Side-chain changes in a minibinder against a TfoX C-terminal domain

The target, from a Rhodobacterales TfoX C-terminal domain-containing protein: MDNDSPLSALRNLGPAMEQAFARVGIETVGELRDLGTDAAYARLLQNGSRPHFIAFYVIEMALQGRPWNDCKGDEKAALRVRFDTLKSRNTDPDTDAFEAMMNAIGVIER

The 66-residue starting binder: SEMEARIFQRLLEFSDRQIDKGRPNEEEANAFQEQFLERVRDYDWEEQSPEIERLLDEYMEDFENQ

Predicted complex (target, then binder):
Amino acid sequence: MDNDSPLSALRNLGPAMEQAFARVGIETVGELRDLGTDAAYARLLQNGSRPHFIAFYVIEMALQGRPWNDCKGDEKAALRVRFDTLKSRNTDPDTDAFEAMMNAIGVIER
Amino acid sequence: SEMEARIFQRLLEFSDRQIDKGRPNEEEANAFQEQFLERVRDYDWEEQSPEIERLLDEYMEDFENQ
């Protein structure tokens, strides 16, 4: 039951986050838990999401079943290190150039 | 929980819109987000949701008018 639940059953996650994860093939709590925060967030970064530290730690706190505002002090600093590592590996300049190019050409008329 | 998700969605969407306009870099957007969250960290989000949303409106408007 819990593993088959939609992501909005987790604390701090709602429809927008569900939709973002669905675009990258993550639809259930079990799938998100199996991947873990780092791998799941890396997929979002690889698929057009901008890096936001708040989004990263909100996802981590959700998987732990904790409110977002428990994330503070040394724990928050450790999560920042994890986030910065993911950001440096997954916000490739080629990805930014791709998005800029798509905007400039209007993504050939659909 | 729904109220928290809504506030996070608004924060992230606003920040992305501002970055798309060329206003802040990512670090400045993060500082805005953290400044707001620190402001409302002690609020009772279930009881004070309308106040939190109105404060976010003010923060966003102030940011845009810089």
């Amino acid at each position: 039951m819990d593993n088959d639940s939609p992501l909005s059953a987790l604390r701090n996650l709602g429809p927008a986050m569900e939709q973002a994860f669905a675009r990258v093939g993550i639809e259930t709590v079990g799938e998100l838990r199996d991947l873990g925060t780092d791998a799941a967030y890396a997929r979002l970064l690889q698929n057009g999401s901008r890096p936001h530290f708040i989004a990263f730690y909100v996802i981590e706190m959700a998987l732990q079943g904790r409110p977002w505002n428990d994330c503070k002090g040394d724990e928050k600093a450790a999560l920042r290190v994890r986030f910065d590592t993911l950001k440096s590996r997954n916000t490739d300049p080629d990805t930014d150039a791709f998005e800029a190019m798509m905007n400039a050409i209007g993504v050939i008329e659909r | 929980s729904e109220m928290e998700a809504r506030i996070f969605q608004r924060l992230l969407e606003f920040s992305d819109r501002q970055i798309d306009k060329g206003r802040p870099n990512e670090e400045e957007a993060n500082a805005f987000q953290e400044q707001f969250l620190e402001r409302v960290r002690d609020y009772d989000w279930e009881e004070q949701s309308p106040e939190i949303e109105r404060l976010l409106d003010e923060y966003m408007e102030d940011f845009e008018n810089q």

The site had a hydrophobic middle, formed by target I54, V58 and W68, with H52 alongside and the basic residues R50, K76, R80 and K87 around it. The binder lay across it mainly with its first two helices. Every structure and effect on binding reported here came from computation, not experiment.

The first variant carried N30D in helix 2, where the asparagine only grazed target F53, I54 and R80. Scoring suggested essentially unchanged binding. The aspartate formed a salt bridge with target R80, apparently worth little in this setting, and the change was not kept.

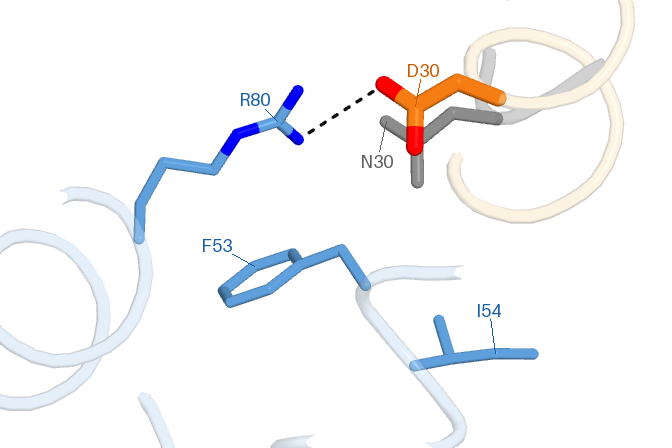
N30D near target F53, I54 and R80, with the old side chain gray, the new one orange and target residues blue. The close-ups each come from a single predicted structure, whose polar contacts are dashed; the text goes by what most predictions agree on, which may be fewer bonds.

L37F replaced a helix 2 leucine that rested against target I54 and W68. The substitution reduced predicted affinity and was dropped. The ring also reached target Y57, but binder F8 traded target N12 and W68 for M17 and A55, so the extra bulk may have disturbed nearby packing.

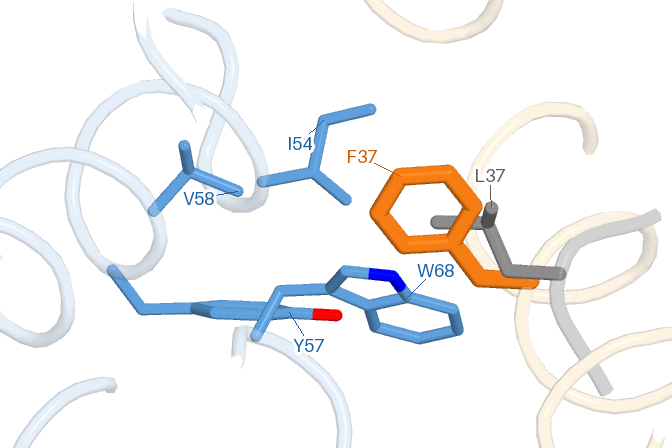
L37F with target I54, Y57, V58 and W68.

D16W and R41N came together. D16 in helix 1 had hydrogen-bonded to target H52, while the loop residue R41 lay against target W68 and N69, bonded to the N69 backbone and sat near the like-charged K76. The modelled interaction suffered badly, and both were discarded. No reliable pose emerged, so neither change could be singled out.

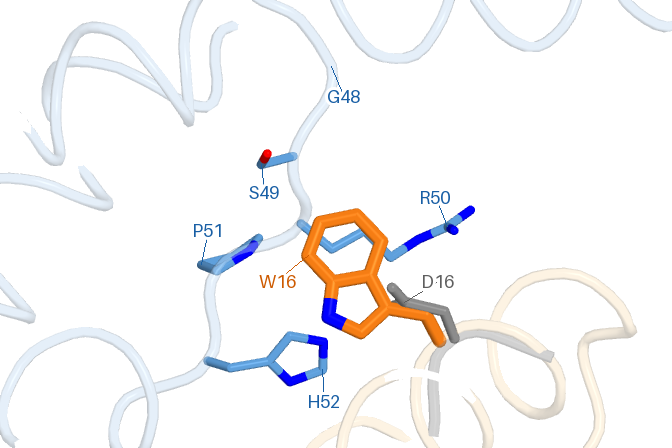
D16W laid onto the earlier design's pose, with target G48, S49, R50, P51 and H52.

E26A and E34L changed two helix 2 glutamates. E26 had touched target P51 and paired with K87, and E34 had touched target I54 and paired with K76. Scoring suggested far poorer binding, and the glutamates stayed. The binder could not be placed with confidence, plausibly because it had lost both salt bridges.

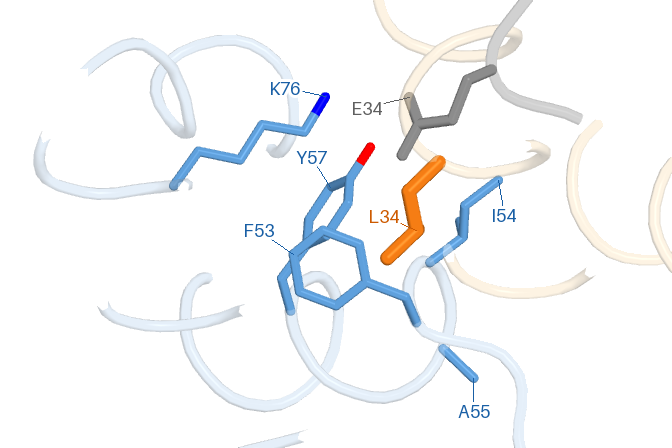
E34L overlaid on the earlier pose, with target F53, I54, A55, Y57 and K76.

A5Y was combined with R41I. A5 in helix 1 had sat against target L13, and R41 against target W68 and N69. The pair lowered predicted affinity and was set aside. The tyrosine extended to target G14 and P15, while the isoleucine kept the arginine's packing but lost its hydrogen bond. Either crowding or that lost bond could have been responsible.

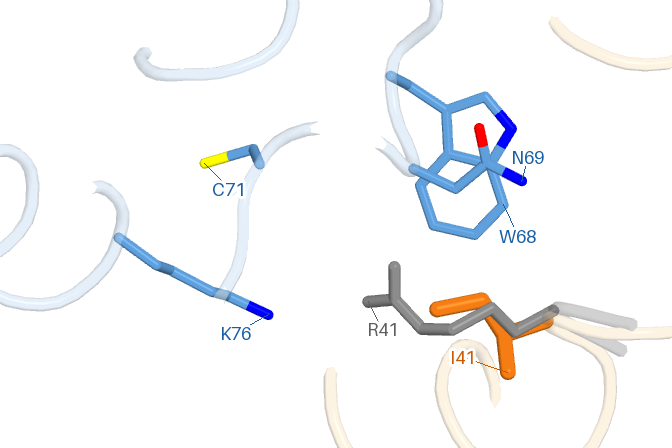
R41I with target W68, N69, C71 and K76.

S1D altered the binder's first residue, which brushed target R11 and N12. The computed interaction was about the same, so serine stayed. Binder E38 picked up a salt bridge with target K76, but the aspartate itself hardly touched the target and was probably too peripheral to matter.

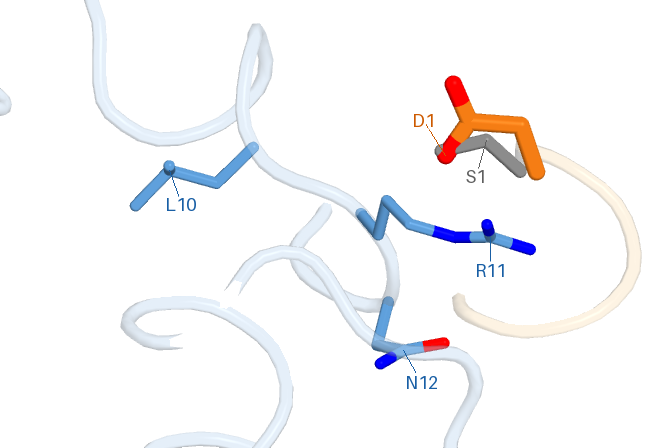
S1D with target L10, R11 and N12.

E4D shortened a helix 1 glutamate that leaned on target W68. Scoring suggested better binding, and this became the best design so far. The aspartate made only glancing contact with target N12 and W68, so the contacts did not explain the gain.

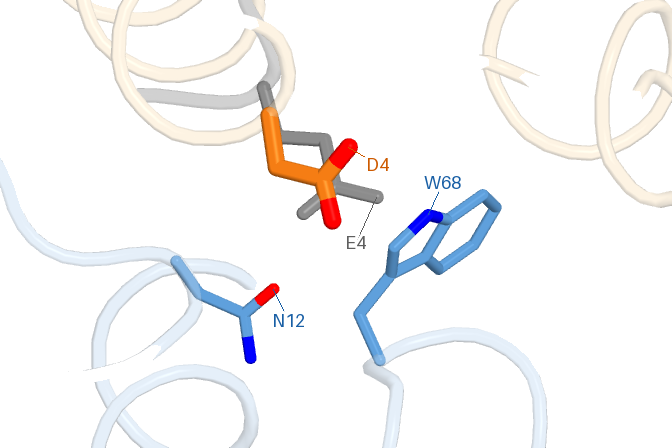
E4D with target N12 and W68.

On that D4 background, L37S put a small polar residue where leucine had met target I54 and W68. The substitution sharply reduced predicted affinity and was not kept. There was no dependable pose to inspect, though one reading is that nothing in this background made up for the lost hydrophobic packing.

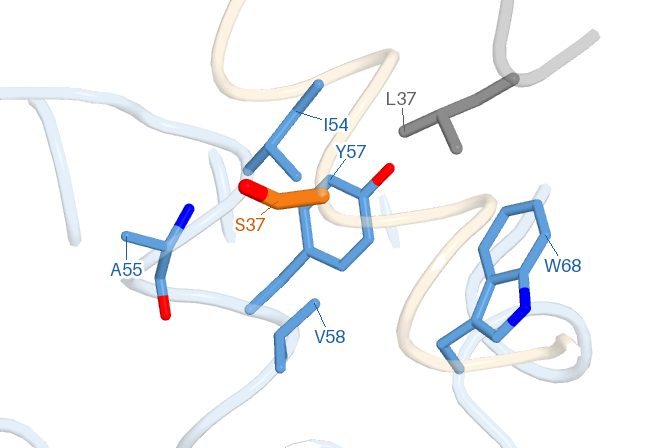
L37S laid onto the earlier pose, with target I54, A55, Y57, V58 and W68.

E34Q neutralized the glutamate that touched target I54 and paired with K76. The predicted interaction suffered, and E34 was retained. Glutamine still hydrogen-bonded to target K76 but lost the salt bridge and the I54 contact. Since the two side chains are similar in size, the charge probably mattered.

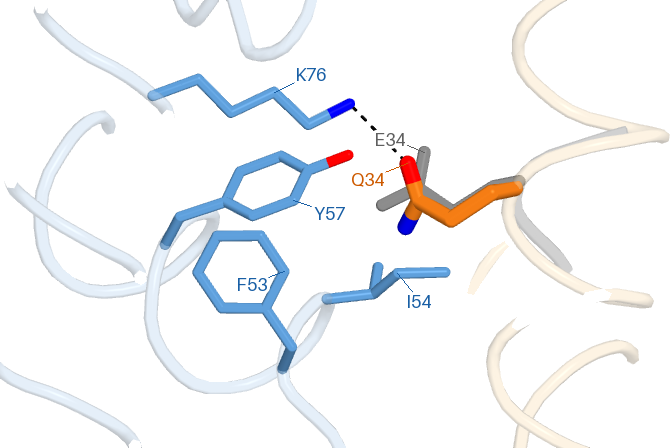
E34Q with target F53, I54, Y57 and K76.

The next variant combined D4E with L37S. D4 had been skimming target N12 and W68, and L37 was packed against target I54 and W68. Scoring suggested better binding, and both changes were carried forward. E4 now formed a salt bridge with target R11, lay against P67 and made a backbone hydrogen bond with W68. S37 hydrogen-bonded to target Y57 and K76. Binder I7 also gained contact with target W68, while binder R41 left W68 and N69.

The binder seemed to have settled differently on the site. In the predictions, aspartate had beaten glutamate at position 4 alongside L37, yet S37 fared badly with D4 and well with E4. The two positions therefore appeared coupled, and neither could be judged alone.

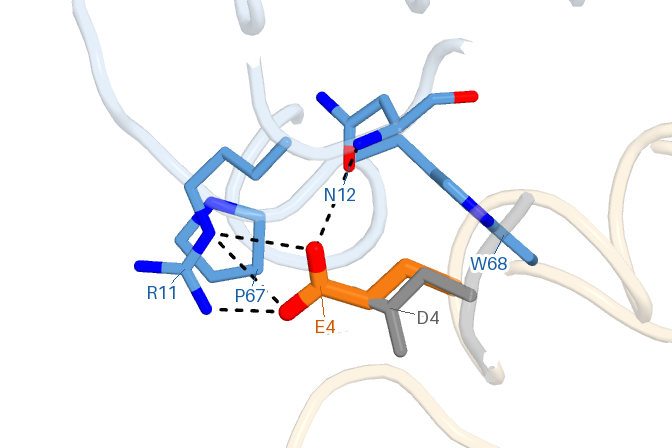
D4E with target R11, N12, P67 and W68.

R41M replaced the loop arginine, which by now rested against target K72. The substitution lowered expected affinity and was dropped. Methionine kept that contact and removed a positive charge next to lysine, but binder E4, D16 and F36 lost packing against target R11, R50 and W68, respectively. The cost may thus have been indirect.

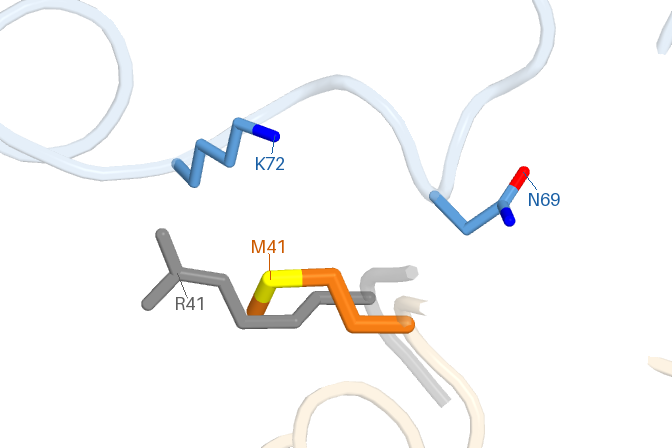
R41M with target N69 and K72.

Q33M changed a helix 2 glutamine that hydrogen-bonded to target H52 and touched I54. The modelled interaction suffered greatly, so Q33 stayed. Methionine touched both target residues without the hydrogen bond, and the same outlying contacts were lost as with R41M. The larger penalty here suggested that the amide's bond to the histidine was important.

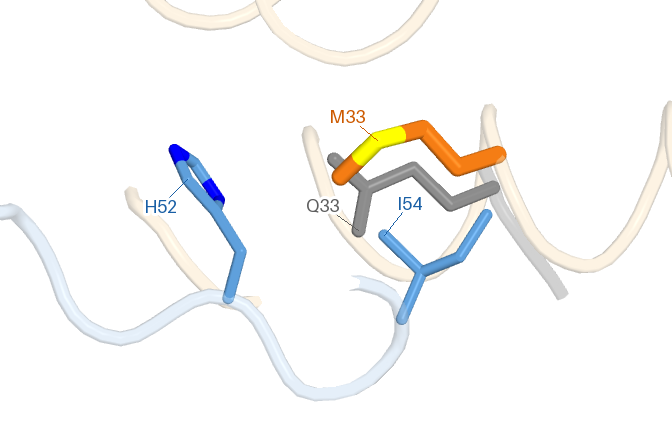
Q33M with target H52 and I54.

F8Y and I19W enlarged two helix 1 residues. F8 had nestled among target M17, I54, A55, V58 and W68, and I19 lay against target R50. Scoring suggested poorer binding, and neither was kept. Tyrosine had the same neighbors, and tryptophan added target P51 and H52, but binder D16, E34 and F36 each lost some packing. A hydroxyl in a greasy pocket or the bulky indole might have been the cause.

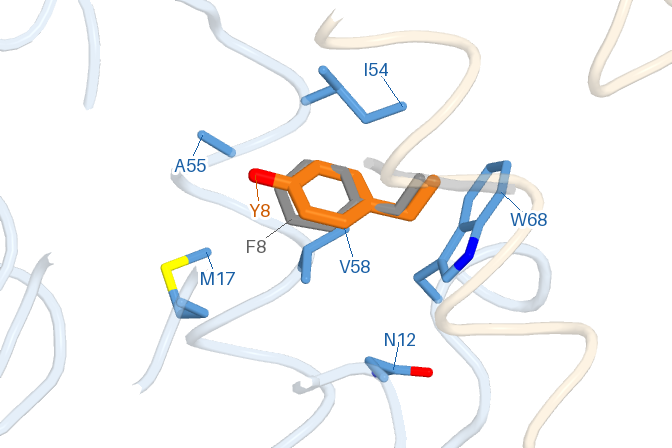
F8Y with target N12, M17, I54, A55, V58 and W68.

N30D was then made on the design carrying E4 and S37, where the asparagine lightly touched target F53 and R80. The substitution enhanced predicted affinity and joined the best design so far. Aspartate again formed a salt bridge with target R80. The contacts did not show why it helped only now, though the shifted interface may have positioned the charges better.

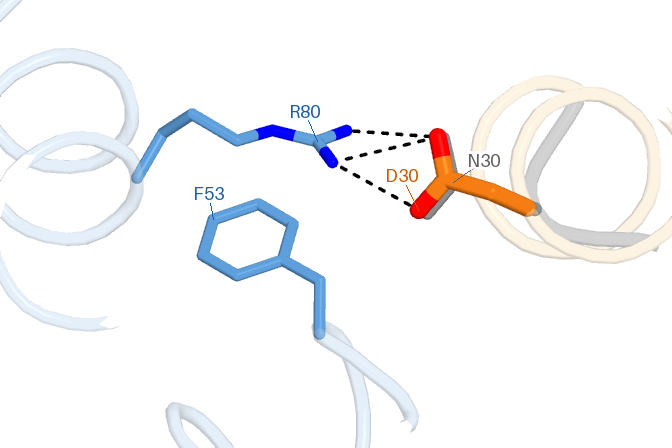
N30D with target F53 and R80.

A5Q lengthened the alanine tucked against target N12 and L13. The computed interaction suffered severely, and A5 was retained. No trustworthy pose was found. Together with the earlier variant containing A5Y, this hinted that the target loop left little room there.

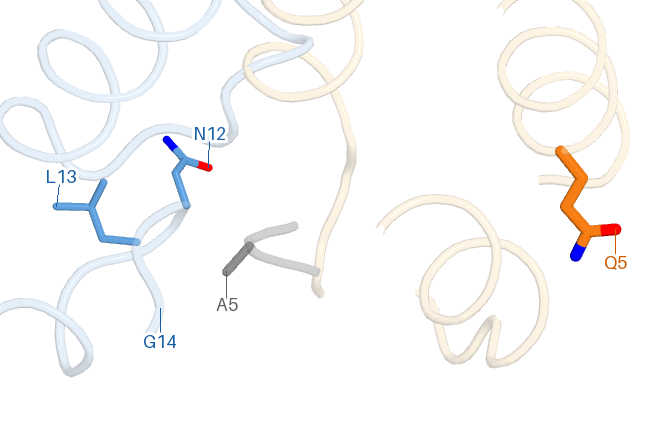
A5Q overlaid on the earlier pose, with target N12, L13 and G14.

E4M replaced the glutamate that paired with target R11, touched P67 and had backbone hydrogen bonds with N12 and W68. Scoring suggested much poorer binding, so E4 stayed. Methionine lay against target P67, W68 and N69 and kept the W68 backbone bond, but gave up R11 and N12. Nonpolar packing apparently could not replace the carboxylate.

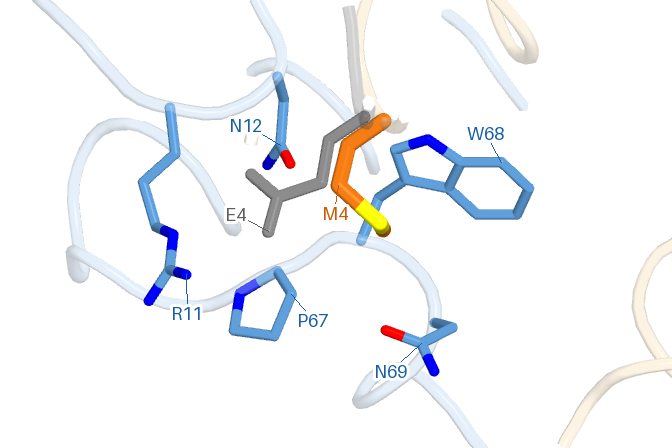
E4M with target R11, N12, P67, W68 and N69.

D20Y swapped out a helix 1 aspartate that formed a salt bridge with target R50. The substitution greatly reduced predicted affinity and was rejected. Without a reliable pose, the lost charge pair was a likely cause but could not be separated from the added bulk.

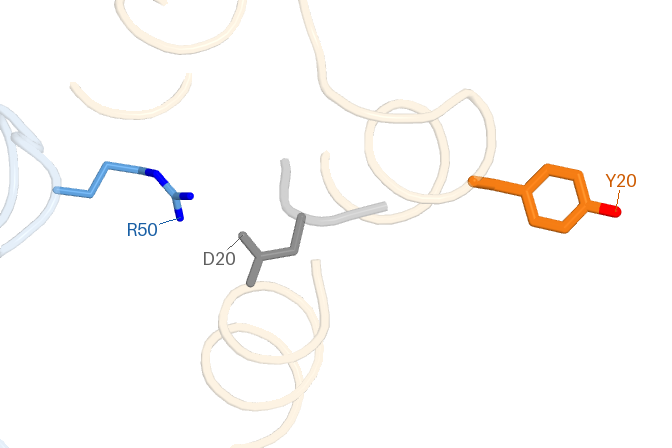
D20Y laid onto the earlier pose, with target R50.

The best design overall differed from the start by N30D and L37S, with position 4 back at glutamate, and was predicted to bind far better, through a confidently modelled interface. Its sequence was: SEMEARIFQRLLEFSDRQIDKGRPNEEEADAFQEQFSERVRDYDWEEQSPEIERLLDEYMEDFENQ

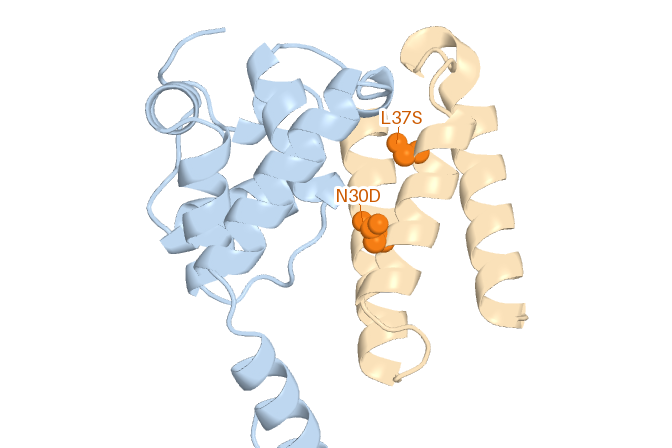
The whole final complex, with the target pale blue, the binder pale orange and the side chains changed by N30D and L37S as orange spheres.

Taken together, the predictions favored a hydrophobic center ringed by acids. Binder F8 filled the pocket around target I54 and V58, while binder I7, F36, V40 and W45, none of them varied, gathered on target W68. Around that center, binder E4 paired with target R11, binder D16 and D20 with target R50, and binder E26, D30 and E34 with target K87, R80 and K76, respectively. Single changes supported the acids at 4, 20, 30 and 34, whereas 16 and 26 were only changed alongside other positions.

The predictions also favored a small residue at binder position 5, a hydrogen-bonding glutamine at 33, arginine at 41, and serine at 37 provided that E4 accompanied it. They argued against neutralizing the acids, adding bulk at 5 or 37, and trading a well-placed polar group for a greasy one, even when the replacement appeared to pack against more of the target.